Side-chain changes in a minibinder against S-adenosylmethionine decarboxylase proenzyme

The target is S-adenosylmethionine decarboxylase proenzyme from Bacteria candidate phyla: MREQALGRHLIVEVFDADPSLLNDAQALEQLLLDAARAAHATVIQSVFHQFSPYGVSGVVVIAESHLAIHTWPEYGYAAIDIFTCGPKMDLDAAIEVIRAGLGGRIFQIEIRRGQGVQSFQCAVGA

The starting design is a 64-residue minibinder: SSVSDENMTAEEFVEKYRDVLEYAFKNLPDFFEEIVEALAAAFGNDDEEFIKKVIELIAEEVNS

Computed backbone of the complex, before any changes:
Amino acid sequence: MREQALGRHLIVEVFDADPSLLNDAQALEQLLLDAARAAHATVIQSVFHQFSPYGVSGVVVIAESHLAIHTWPEYGYAAIDIFTCGPKMDLDAAIEVIRAGLGGRIFQIEIRRGQGVQSFQCAVGA
Amino acid sequence: SSVSDENMTAEEFVEKYRDVLEYAFKNLPDFFEEIVEALAAAFGNDDEEFIKKVIELIAEEVNS
Repeated sequence: MREQALGRHLIVEVFDADPSLLNDAQALEQLLLDAARAAHATVIQSVFHQFSPYGVSGVVVIAESHLAIHTWPEYGYAAIDIFTCGPKMDLDAAIEVIRAGLGGRIFQIEIRRGQGVQSFQCAVGA
Repeated sequence: SSVSDENMTAEEFVEKYRDVLEYAFKNLPDFFEEIVEALAAAFGNDDEEFIKKVIELIAEEVNS
């Protein structure tokens, strides 16, 4: 039996990152695409938007759900969310790509979705 | 952030992101609403009526 198809939500906060990188939508898009690939996700599409005067928001939609990022370059801070169904994604690999690419200090918290729901299943087979 | 280039109506949003929205609707039904919310949030939009309209439009297009 495969592991339960529980939804996992990893919240990642990055502090003291390089402000110019945090304000570079193209670089951040490539970074999150690289993180998704390192986690063995299948990328469907990415959408990134550069805010004025500062900040980037983006989403990478994957077969397993999605990743999102929001940045505050003026504070050296980024908030990253990784949503996935099922256990196949290597979230540690994704975090390492993010850490290596952004630097700074990383704090992470994992929230498991569907805790206590026995037959919960991701629509995309695990 | 609330600053964005969001002159985009729900209809324009669906037109621009149809392929990923249809994919998520068909293949990720348990995450579809969250994906719509995340995509809208990328443009600084957290309006519940916008989100609802996007969801309705995709459901109509997929089921038609």

The structures and binding effects described here may be plausible, but all are computed and none is measured.

In the binder's second helix, N27 only grazes target A123. What happens to predicted binding in the N27->S variant?

Result: It likely goes down, and no reliable pose emerges. So faint an original contact does little to explain the loss.

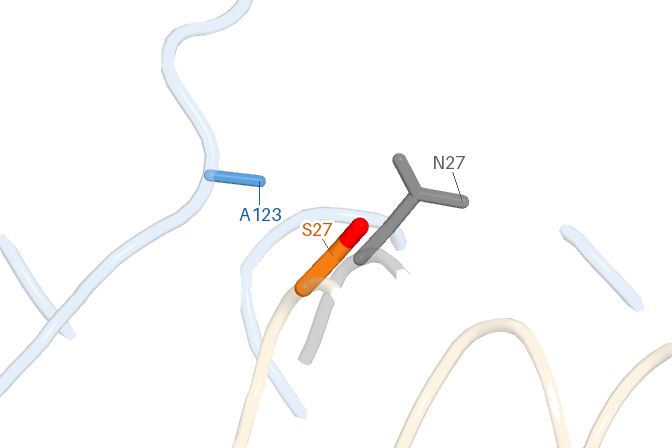
N27->S near target A123, with the old side chain gray, the new one orange and target residues blue. Dashes in these pictures mark polar contacts in a single prediction; the text follows the consensus of the predictions, so the two can differ.

Binder loop residue F31 rests against target S65 and C85. How does the F31->L variant bind compared with the current lead, still the starting design?

Result: It is predicted to bind more weakly. Leucine keeps S65 but loses C85, despite new contacts elsewhere with target F51 and F120. It may fill this site less well than a broad ring.

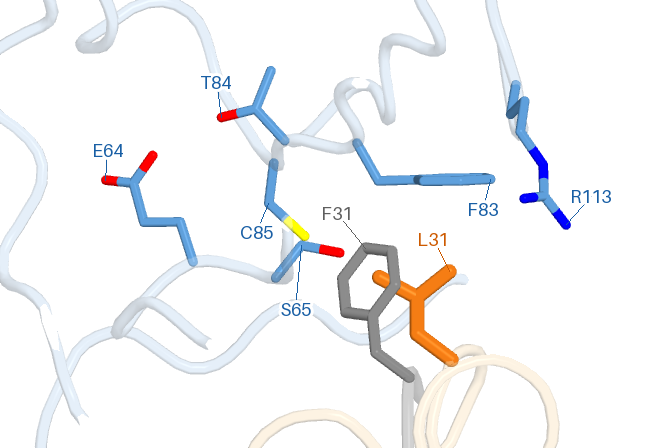
F31->L beside target S65, F83, C85 and R113.

Binder D19, in the second helix, has no lasting target contact, while loop residue L28 lies against target A63 and S65. Does D19->K with L28->M disrupt the association?

Result: Yes, the modelled association is weakened. K19 finds no partner, M28 retains only S65, and binder D5 leaves target H49. Flexible methionine may fit less snugly, but neither substitution is isolated here.

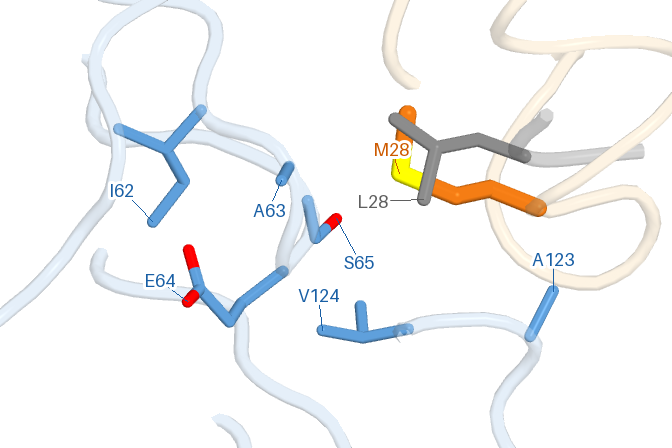
L28->M beside target A63, E64 and S65.

Binder loop residue D30 brushes target F120 and Q121, and A42 in the third helix meets target S57. Does D30->E with A42->S leave the target held more firmly?

Result: No, far less firmly by prediction, with no dependable pose. A hydroxyl may be unwelcome near the target's strand valines, though the longer acid could also be responsible.

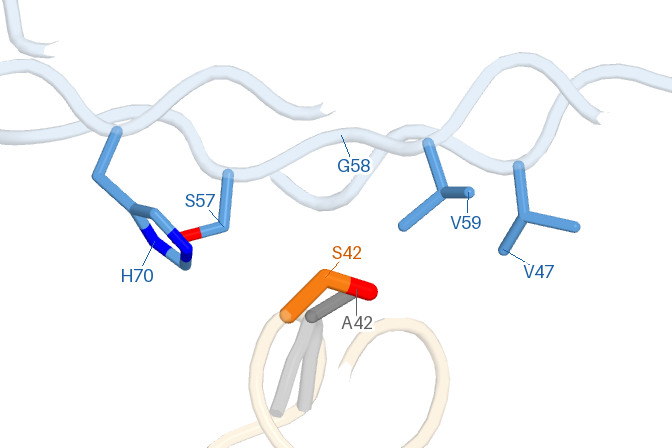
A42->S laid onto the earlier pose, near target V47, S57 and V59.

Binder L28 contacts target A63 and S65. Does L28->Y leave affinity intact?

Result: No, predicted affinity drops sharply, and the binder cannot be placed with confidence. A rigid aromatic ring is perhaps too bulky against this target loop.

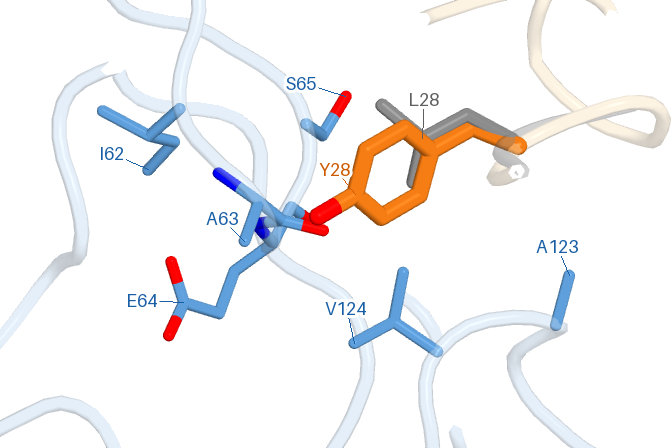
L28->Y laid onto the earlier pose, near target A63, E64 and S65.

Binder N27 skims target A123, and binder F31 covers target S65 and C85. What happens to binding with N27->V and F31->D?

Result: It likely falls a long way, and the pose is uncertain. Burying a charge in place of a ring would be costly, but position 27 has already proved sensitive, so either may contribute.

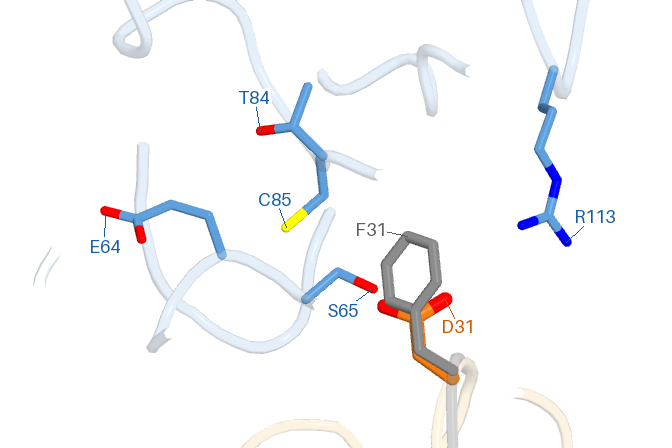
F31->D laid onto the earlier pose, near target S65, C85 and R113.

In the binder's third helix, A38 touches V59 on a target strand. How does the A38->L variant compare with the current lead?

Result: It is expected to bind more weakly. Leucine keeps V59 and adds target A68. However, binder F31 trades target C85 for H66, and binder E34 gives up its salt bridge to target R113 for contacts with H66 and F83. The extra bulk seems to shift the neighbours.

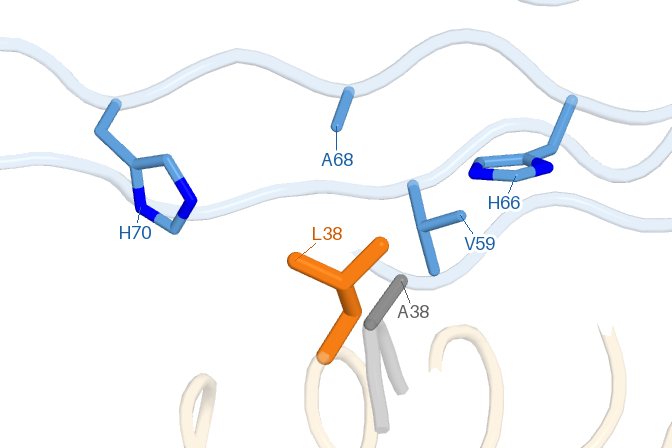
A38->L among target V59, H66, A68 and H70.

Binder V20, in the second helix, sits against target Q45 and V61, and binder A42 against target S57. Does V20->A with A42->V disrupt the association?

Result: No, the modelled association is greatly strengthened, and this variant becomes the current lead. A20 keeps both partners, while V42 spreads across target V47, F48, H49, G58 and V59. Binder N27 gains a backbone-to-backbone hydrogen bond with target A123, and binder V3 replaces D5 at target H49, though binder L28 and A38 lose target S65 and V59, respectively. Valine plausibly fills space on the sheet that alanine leaves empty, but the two substitutions share the credit.

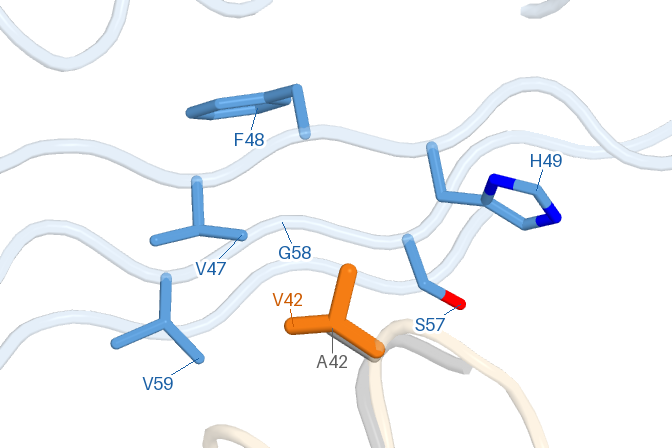
A42->V against target V47, F48, H49, S57, G58 and V59.

In the new lead's loop, P29 grazes target Q121, while D30 rests on target F120 and hydrogen-bonds to the Q121 backbone. Does P29->A with D30->K hold the target more firmly?

Result: No, the predicted hold is much looser, with no trustworthy pose. Losing proline's rigidity, aspartate's hydrogen bond or both may unsettle the loop.

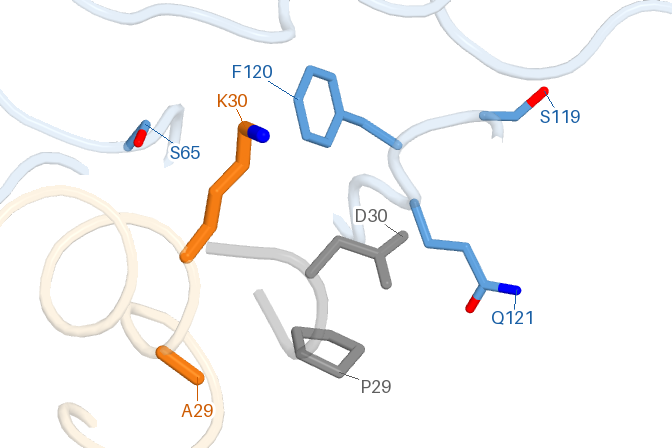
P29->A and D30->K laid onto the earlier pose, near target F120 and Q121.

Binder L28 now leans on target A63. Does L28->R leave affinity intact?

Result: No, computed affinity drops. Arginine hydrogen-bonds to the backbones of target A63 and C122 and touches C85, but binder N27 loses target A123 and binder V3 loses target H49. The new bonds apparently do not repay those losses.

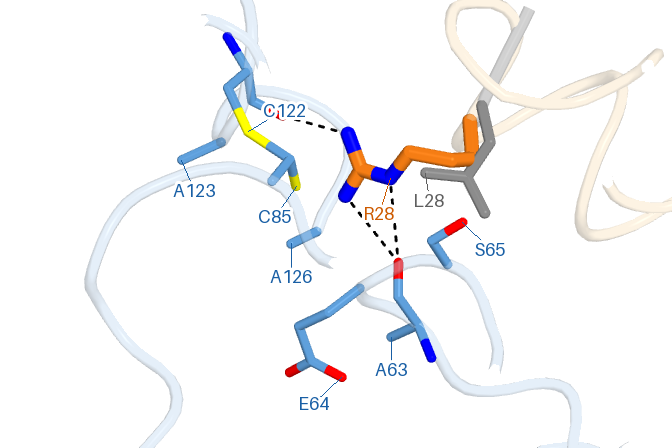
L28->R among target A63, C85, C122 and A123.

Binder L39, in the third helix, nestles among target V47, V59 and V61. What happens to binding in the L39->H variant?

Result: It likely goes down steeply. The binder adopts a different pose, with H39 hydrogen-bonded to target E13. A polar ring probably suits the greasy valine patch poorly.

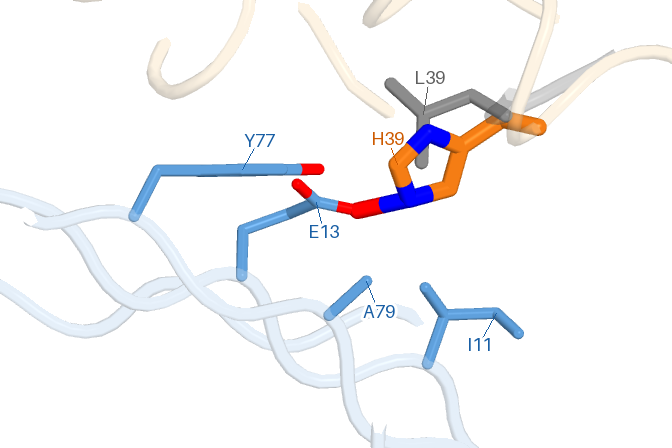
L39->H near target I11, E13, Y77 and A79, with the old binder laid onto the new pose.

Binder D30 engages target F120 and Q121, and binder V42 spans target V47, F48, H49, G58 and V59. How does a variant with D30->S and V42->A compare with the current lead?

Result: It is predicted to bind far more weakly. S30 keeps F120 but loses the Q121 hydrogen bond, and A42 reaches only target S57. Since A20 remains, this supports a role for valine in the earlier gain, although the loop change clouds the comparison.

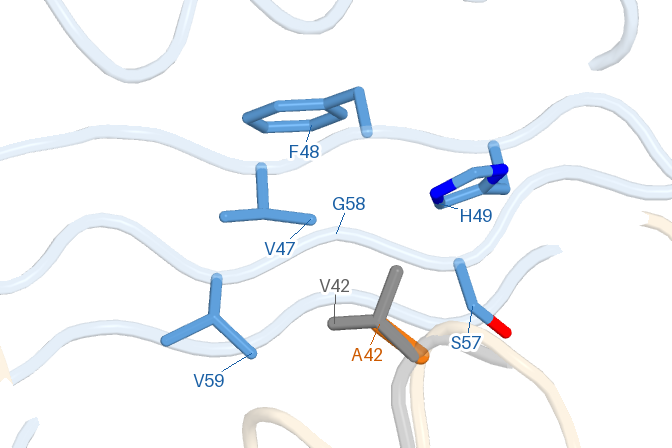
V42->A beside target V47, H49, S57 and V59.

Binder L28 touches target A63, and binder V42 lies on the sheet around target V47 and V59. Does L28->Y with V42->L disrupt the association?

Result: Yes, the modelled association is severely disrupted, and no convincing pose remains. Tyrosine was already damaging alone, so this says little about leucine at 42.

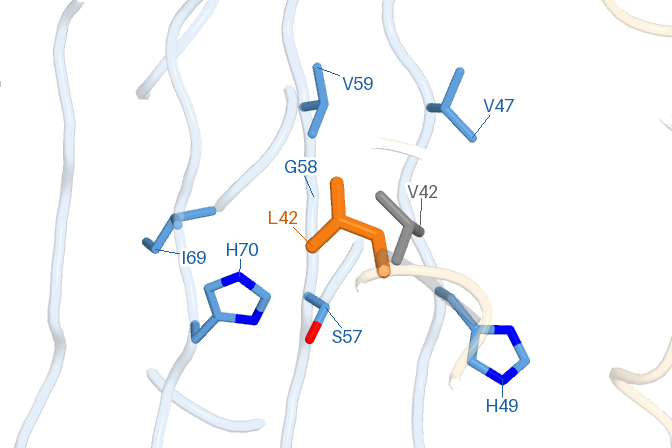
V42->L laid onto the earlier pose, near target V47, H49, V59 and H70.

In the current lead, binder D19 just reaches target I44. Does D19->K on its own leave the target held more firmly?

Result: Yes, more firmly by prediction, and this variant becomes the current lead. K19 lies against I44, and binder A20 gains a backbone hydrogen bond to target Q45, though binder V3 leaves target H49. Lysine's long hydrocarbon stem probably suits isoleucine better than a short acid does. Its earlier appearance, without that contact, came alongside L28->M and before positions 20 and 42 changed.

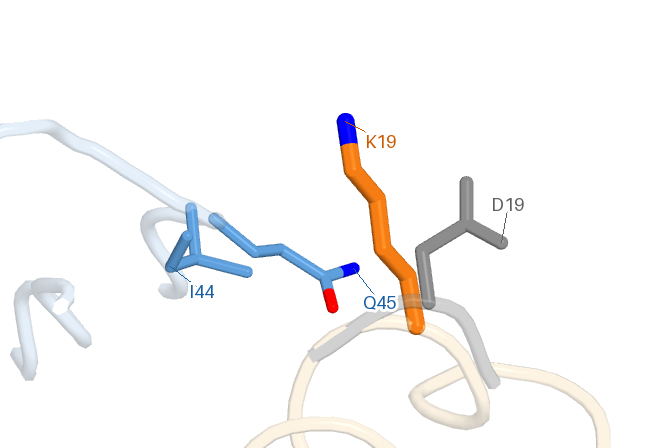
D19->K beside target I44 and Q45.

In the binder's first helix, D5 makes only a glancing contact with target H49. Does D5->E leave affinity intact?

Result: Yes, predicted affinity is about the same, and the lead is kept. Glutamate has the same charge and an equally faint contact, suggesting that this position contributes little.

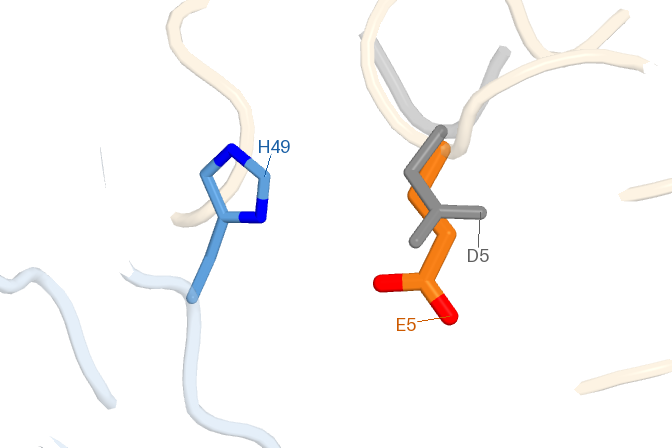
D5->E near target H49.

Binder A20 contacts target Q45 and V61, with a backbone hydrogen bond to Q45, while binder D30 engages target F120 and Q121. What happens to binding with A20->Y and D30->V?

Result: It likely goes down sharply. Y20 touches target I44, Q45 and V61 and hydrogen-bonds to Q45, but binder K19 loses I44. V30 merely brushes target R113, and binder P29 also leaves Q121. Crowding at 20 and a detached loop are both plausible causes.

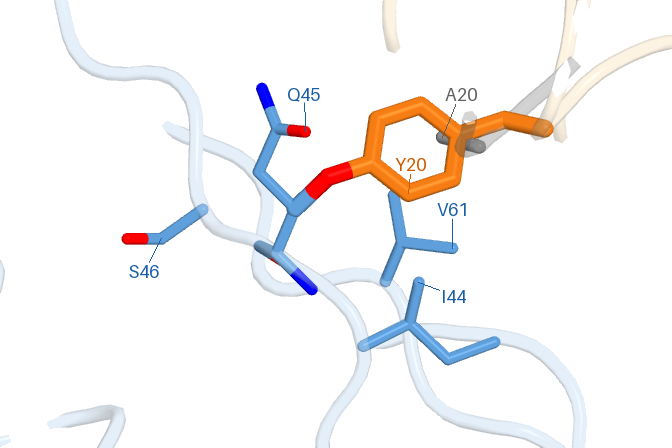
A20->Y beside target I44, Q45 and V61.

Binder F31 now covers target S65, C85 and F120, and binder L39 meets target V47, V59 and V61. How does a variant with F31->W and L39->I compare with the current lead?

Result: It is expected to bind about as well, so the lead stays. W31 keeps S65 and F120 and exchanges C85 for target F83 and R113, while I39 keeps V47 and V61. Both preserve hydrophobic character, which may explain the tolerance, although opposing effects could be cancelling.

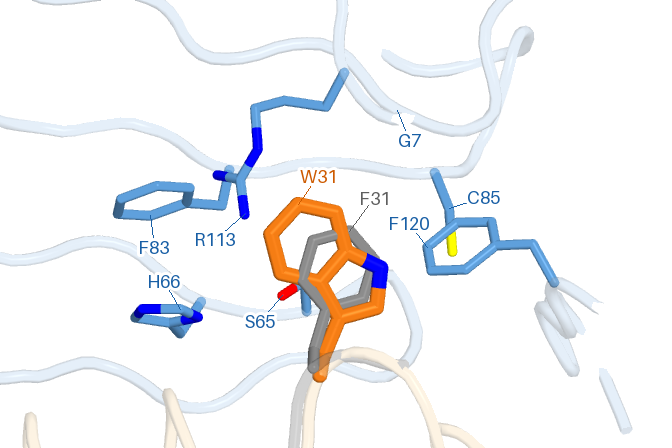
F31->W among target S65, F83, C85, R113 and F120.

Binder F31 rests on target S65, C85 and F120, and G44, in a binder loop, grazes target F51. Does F31->H with G44->F disrupt the association?

Result: Yes, the modelled association weakens. H31 hydrogen-bonds to S65 and keeps C85 but loses F120. F44 settles against F51, while binder N27 loses target A123. The smaller polar ring or the loss of glycine's flexibility could be responsible.

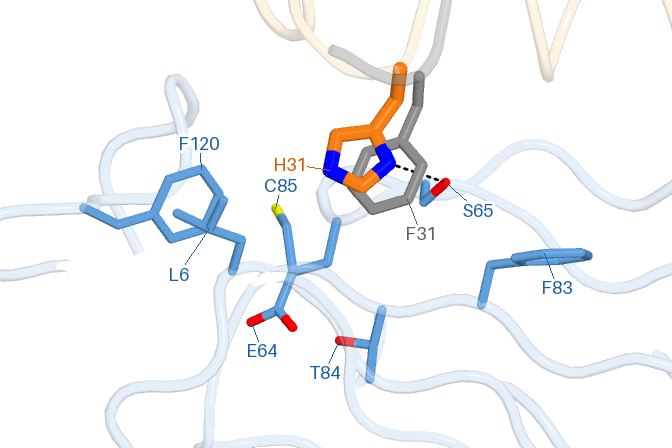
F31->H among target S65, C85 and F120.

The best design overall carries D19->K, V20->A and A42->V. It has a confidently modelled interface and is predicted to bind far better than the start: SSVSDENMTAEEFVEKYRKALEYAFKNLPDFFEEIVEALAAVFGNDDEEFIKKVIELIAEEVNS

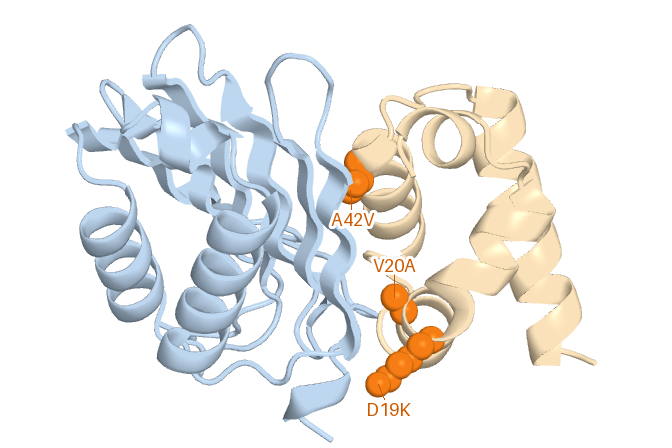
The final complex, with the target pale blue, the binder pale orange and side chains that differ from the start as orange spheres.

The predictions favor a closely fitted hydrophobic surface against the target's sheet around V47, H49, V59 and V61. On the binder, that means valine at 42, leucine or perhaps isoleucine at 39, and small alanine at 38, with Y17, I35 and F43 in place though never varied. Near target I44 and Q45, they favor lysine at 19 together with alanine at 20.

Against the target's loops, they favor leucine at binder position 28 and a large hydrophobic ring at 31, either phenylalanine or possibly tryptophan. They also favor keeping binder N27, P29 and D30 beside target F120, Q121 and A123, and the salt bridge from binder E34 to target R113, although 29 and 30 were only changed alongside other positions.

They disfavor a polar ring at 39, tyrosine or arginine at 28, extra bulk at 38, and smaller or polar residues at 31. Added contacts are not enough in these models when they come at the cost of established ones nearby.